We began with a helical minibinder of 74 residues, set against the core-binding domain of the tyrosine recombinase XerD from Rhizobium meliloti.

Our target was this: DMSAAYVEAFLEMMSAERGAAANTLQSYERDLEDARSFLRSRGTGLTDASADDLRSYLSHLAGQGFKASSQARRLSALRQFYKFLY

And our starting binder was this: SPEEIVKELTKDFKEKVKKAKDVEELKSLVKDYVKEVKPYPIRNFRILEAQDEILEKFGEDANEVIDLFFELLD

This is the structural model for those sequences.
């Protein structure tokens, strides 16, 4: 799964280039893995996700009753990951 | 460039969202933003950046605005 390799590269970049603390890296890893797991259950990966796939993930988060701060944090992690890829 | 245009439009959108008073204002801002960015290829991180700001400002009340966002991008 190429998405796992890209997540590892992103976390290495955050550690080495941005000096992210261990707790921060663990939070990013958890958030990205949750999104990856959801997308894989629907037949896609983080790197191949479309706008419709993102819509599905966002609907999933809202339907699970996550607080807005948790939703925003998860979106921020995804945003930073996709920015790293592009 | 298209990327620089979208970058500036997204920055302006985020600043307006921070000042928005209610969900109705958010919907108006989203309609304007999507109209302006739709002609350009918009990347997933820009979509998430815009929606992230909406959620931070209005929380659970913002979910219908996010649904509108995706409907307009369609």
């Amino acid at each position: 799964d190429m998405s796992a390799a890209y997540v590892e590269a992103f976390l290495e970049m955050m550690s080495a280039e941005r000096g992210a603390a261990a707790n921060t890296l663990q939070s990013y890893e958890r958030d990205l893995e949750d999104a990856r797991s959801f997308l894989r259950s629907r037949g896609t990966g983080l790197t191949d996700a479309s706008a419709d796939d993102l819509r599905s993930y966002l609907s999933h988060l809202a339907g699970q009753g996550f607080k807005a701060s948790s939703q925003a944090r998860r979106l921020s992690a995804l945003r930073q990951f996709y920015k790293f890829l592009y | 460039s298209p990327e620089e245009i979208v970058k500036e439009l997204t920055k302006d959108f985020k600043e307006k969202v921070k000042k928005a008073k209610d969900v109705e204002e958010l919907k108006s801002l989203v309609k304007d933003y999507v109209k302006e960015v739709k002609p350009y290829p918009i990347r997933n991180f820009r979509i998430l950046e815009a929606q992230d700001e909406i959620l931070e400002k209005f929380g659970e009340d913002a979910n219908e605005v996010i649904d509108l966002f995706f409907e307009l991008l369609d």

Every structure and binding effect here was predicted by computer, and none was measured. The binder's third helix made most of the contacts. Its F45 lay against target Y82, K83 and Y86, its L48, E49 and D52 gathered around target R79, and its L55 met target Q71 and A72. From the fourth helix, F70 rested on target L54, R55 and L58. Each design made one swap in the best binder so far, which I'll call the parent.

The first swap, G59F, was predicted to impair binding severely. This glycine, in the binder's fourth helix, had only grazed target A68, and with phenylalanine there the binder could not be placed reliably. The spot may have lacked room for a large ring.

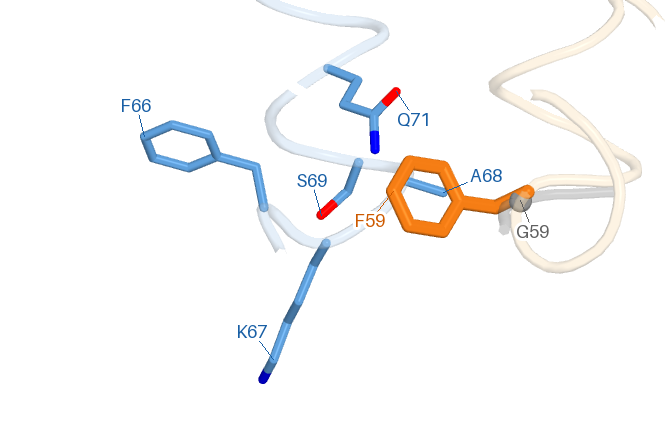
G59F is overlaid on the parent's pose near target F66, K67, A68, S69 and Q71, with the old residue gray, the new one orange and the target's residues blue. In every panel, a dashed line is a polar contact in that particular model; the description keeps to bonds found in a majority of the models.

When the binder took on E49Q, the predicted result was a large loss of binding. The glutamate had leaned on target R79, whereas the glutamine version found no dependable binding position. The two are similar in size, so I suspect the negative charge beside that arginine mattered.

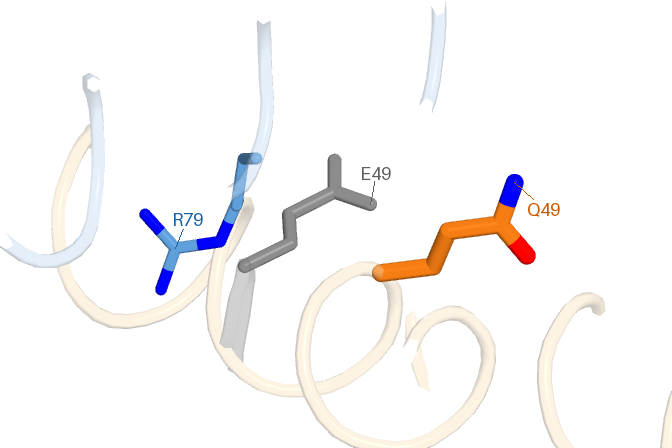
E49Q is shown beside target R79.

Here's what Q51L did to this binder: it raised predicted affinity sharply, and the design became the parent. Old and new side chains alike, on the third helix, just brushed target L58 and L75, so the contacts alone didn't explain the gain. Perhaps leucine suited those greasy neighbors better than a polar amide did.

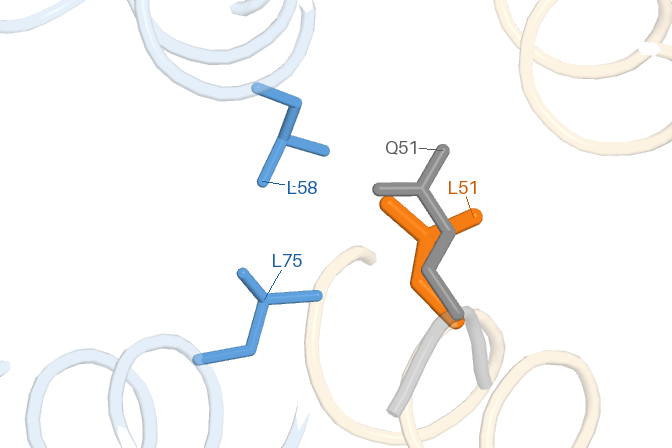
Q51L is shown with target L58 and L75.

G59P was predicted to improve binding, and it too was carried forward. Proline stayed at the fringe of target A68, as glycine had. Elsewhere, binder N63 gained a hydrogen bond to target Q71, while binder L48 let go of target L54. Proline restricts the backbone, and it may have steadied this part of the fourth helix without phenylalanine's bulk.

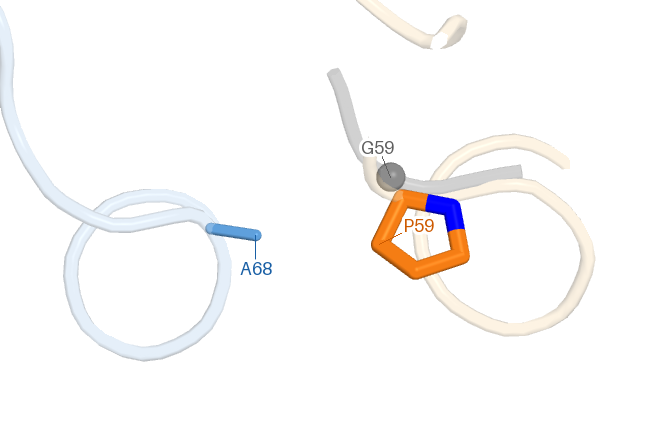
G59P is shown near target A68.

With F45M, the computed result was a steep drop in binding. Methionine still touched target Y82 and K83 but not Y86, which also lost a hydrogen bond from binder E3. A new contact between binder I47 and target A51 apparently did not compensate.

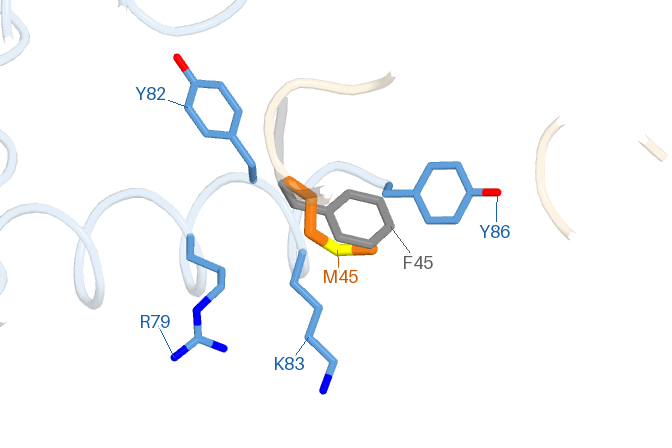
F45M is shown among target R79, Y82, K83 and Y86.

What did N63M do? It lowered modelled affinity. The binder traded its hydrogen bond to target Q71 for packing against target L58 and A62. It also gained a backbone hydrogen bond between its D67 and target R55, and a contact between its F70 and target A51. Extra contacts, you see, were no guarantee of a better design.

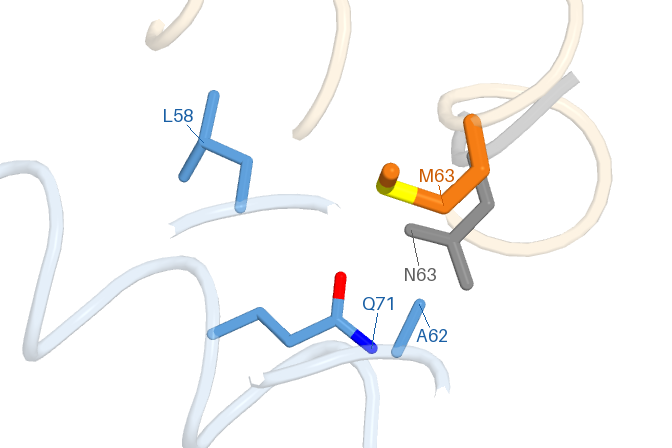
N63M is shown with target L58, A62 and Q71.

N63I, at the same position, was predicted to weaken binding. Isoleucine touched target A62, and binder L48 regained target L54, but a hydrocarbon side chain could not replace the hydrogen bond to target Q71. The small, polar asparagine seemed the better fit.

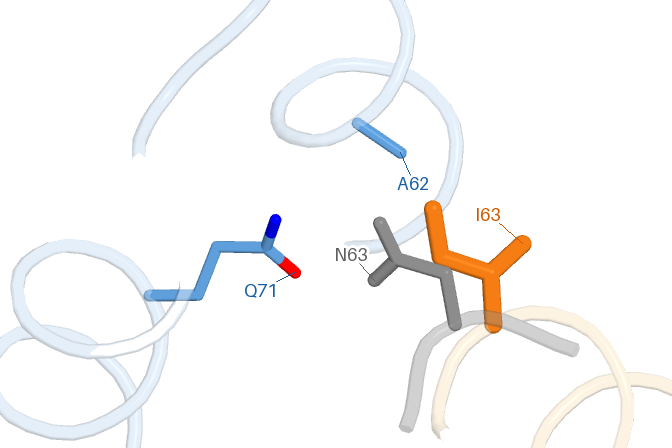
N63I is shown with target A62 and Q71.

Giving the binder L55E brought a large predicted loss of binding. Glutamate kept leucine's contacts with target Q71 and A72 and added L75, while binder E3 lost its hydrogen bond to target Y86. A likely problem was the cost of stripping water from a charge to press it against a mostly nonpolar patch.

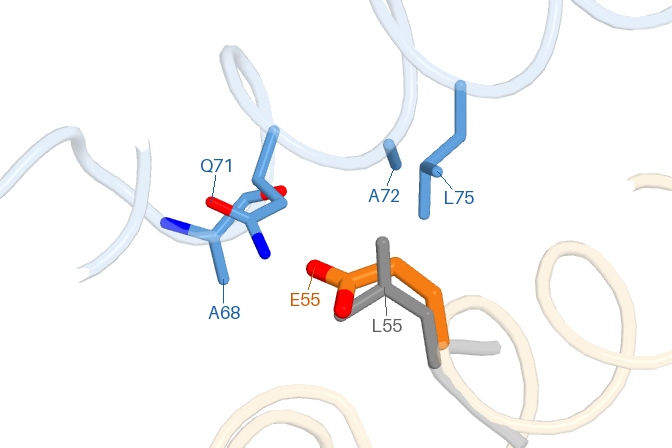
L55E is shown among target A68, Q71, A72 and L75.

Here's what E3I did: it reduced expected affinity. From the binder's first helix, glutamate had both touched target Y86 and hydrogen-bonded to it. Isoleucine, shorter and unable to accept that bond, made no lasting contact with the target.

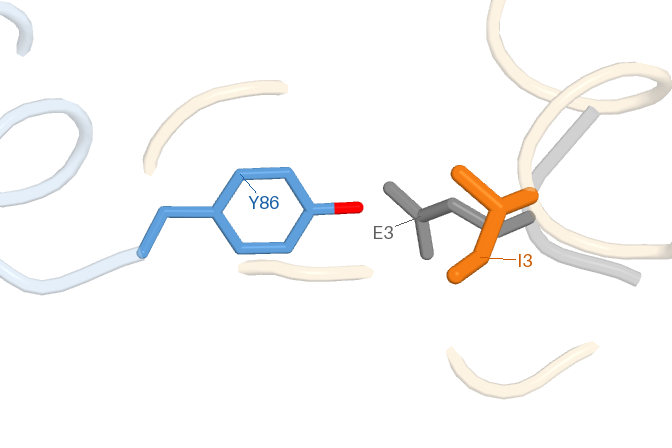
E3I is shown near target Y86.

N63Y impaired modelled binding. Tyrosine kept a hydrogen bond to target Q71 and added packing against target L58, A62 and Q71. So that bond alone couldn't explain asparagine's advantage. All three replacements were bulkier and more hydrophobic, which suggested that this position preferred something compact and polar.

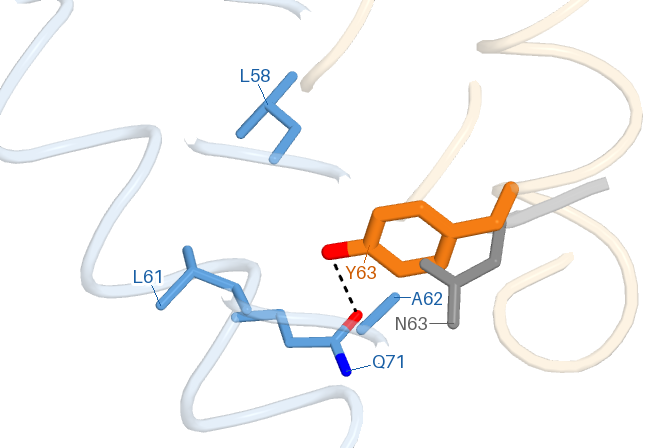
N63Y is shown among target L58, L61, A62 and Q71.

When the binder took on F70E, predicted binding fell a long way. The ring had covered target L54, R55 and L58, and with glutamate no trustworthy arrangement of the complex emerged. You might expect an acid to suit that arginine, but covering the two leucines seemed to matter more.

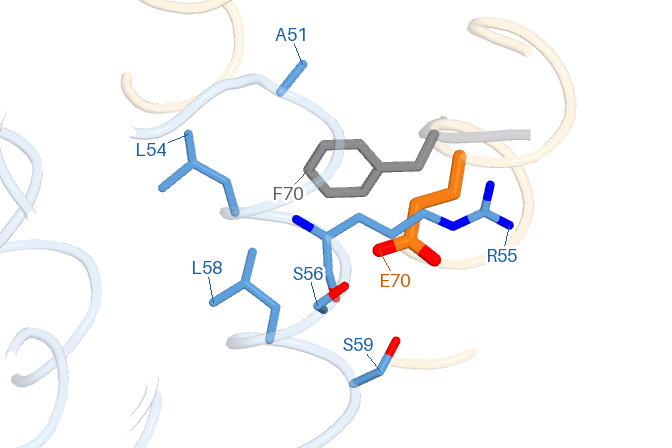
F70E is overlaid on the parent's pose near target A51, L54, R55, S56, L58 and S59.

And what did F70M do? It cut computed affinity heavily. Methionine held on to target R55 and L58 but missed L54. Binder I47 and L48 picked up that leucine, and binder D74 formed a salt bridge with target R55, to no avail. My reading is that the patch favored a broad, rigid ring over a flexible greasy chain.

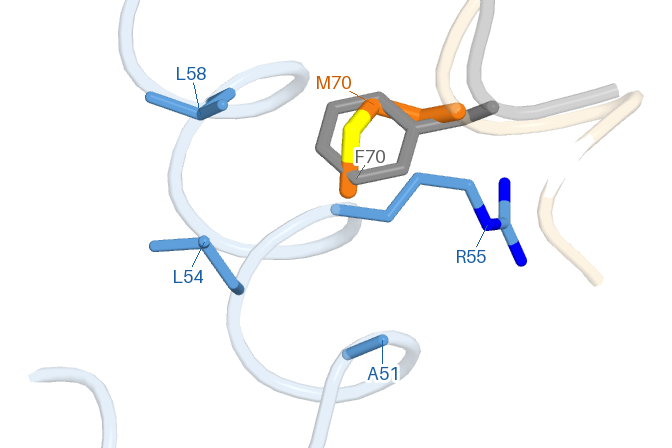
F70M is shown with target A51, L54, R55 and L58.

D52E was predicted to strengthen binding, and this design became the parent. Aspartate had lain against target R79 and formed a salt bridge with it. Glutamate kept both interactions and also reached target L75 and S76, so its extra methylene plausibly improved the fit while preserving the charge. Meanwhile, binder L55 gained target A68, and binder E3 lost its hydrogen bond to target Y86.

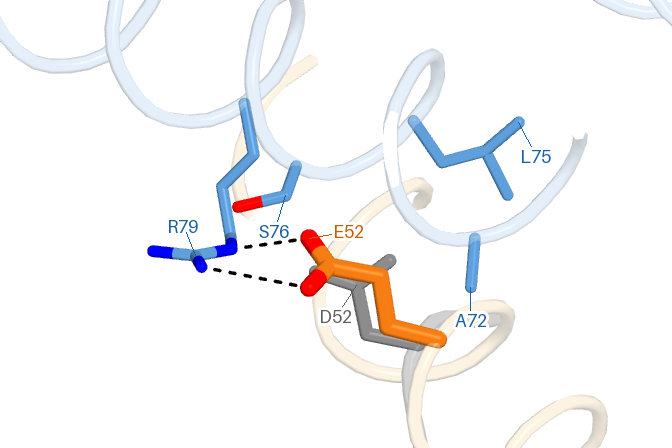
D52E is shown among target A72, L75, S76 and R79.

With F45Q, the result was essentially no change in predicted binding, so the parent stayed. The ring had by then been touching target R79, Y82, K83 and Y86, and glutamine kept only K83. Binder I47 and L51 settled against target A51 and L75, respectively, while binder N63 lost its bond to target Q71. Those shifts may have balanced out.

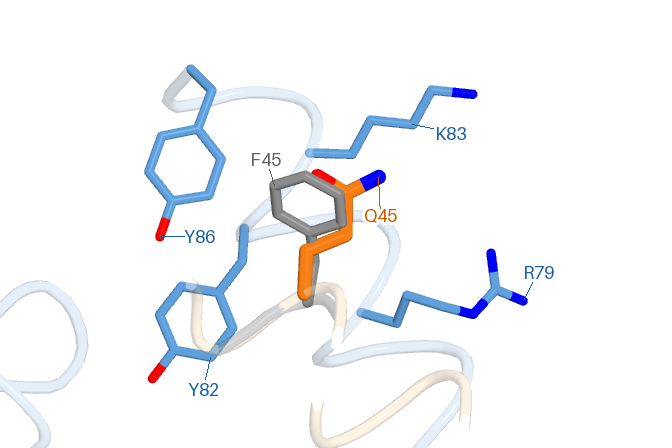
F45Q is shown with target R79, Y82, K83 and Y86.

Here's what F45L did: it lowered modelled affinity. Leucine retained target R79, K83 and Y86 but lost Y82, while binder L51 and L55 both gained contact with target L75. Glutamine had given up more and fared better, so the contacts didn't explain the order at this position. Remember, too, that methionine was tried in an earlier parent.

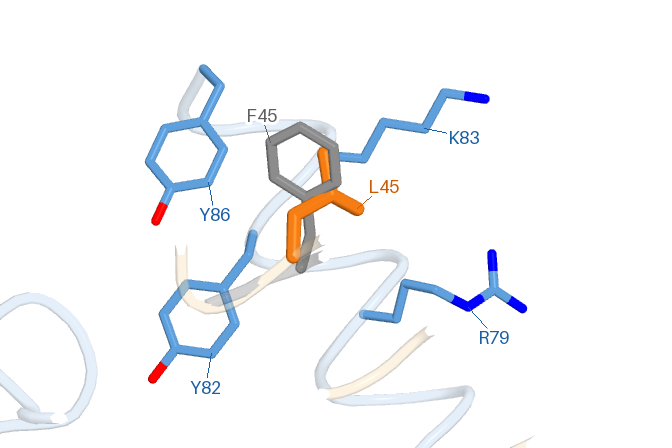
F45L is shown among target R79, Y82, K83 and Y86.

I47T made little difference to computed binding, and it wasn't kept. The isoleucine, on the binder's third helix, had only skimmed target A51, and threonine made no persistent contact. There was presumably little to lose.

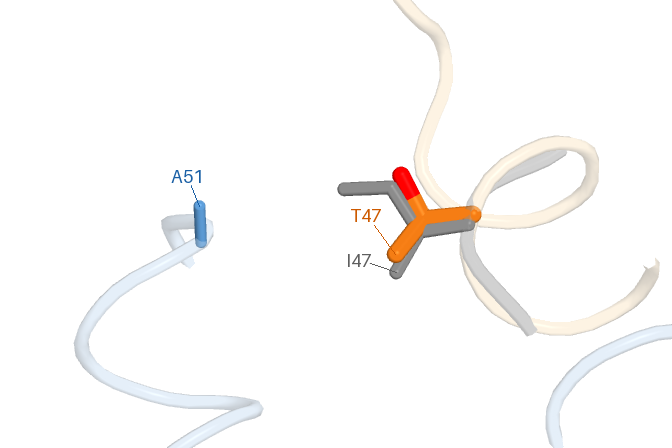
I47T is shown near target A51.

The best design overall thus carried Q51L, G59P and D52E. It was predicted to bind far better than the start, with a confidently modelled interface.

Its sequence was this: SPEEIVKELTKDFKEKVKKAKDVEELKSLVKDYVKEVKPYPIRNFRILEALEEILEKFPEDANEVIDLFFELLD

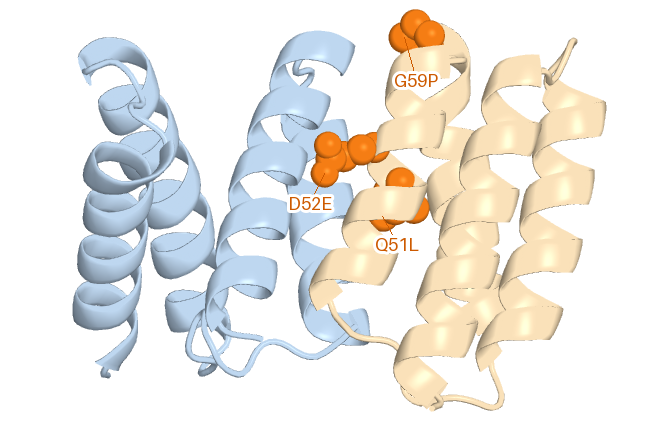
The whole final complex is shown with the target pale blue, the binder pale orange, and the side chains from Q51L, G59P and D52E as orange spheres.

So what did this target want from a binder? Around target R79, the predictions favored acidic side chains, with binder E49 alongside and the longer E52, in preference to aspartate, making the salt bridge. Nonpolar surfaces called for nonpolar partners: binder F70's ring on target L54 and L58, binder L51 near target L58 and L75, and binder L55 on target A68 and A72. Binder R43, N44, L48 and E71 also lined the interface, though they were never varied.

Elsewhere on the binder, the predictions favored proline at 59, a compact asparagine at 63 and glutamate over isoleucine at 3. Position 45 accepted phenylalanine or glutamine, and 47 tolerated threonine. What the predictions warned against was neutralizing 49, putting an acid at 55 or 70, adding a bulky side chain at 59 or 63, and trading the ring at 45 or 70 for a greasy aliphatic chain.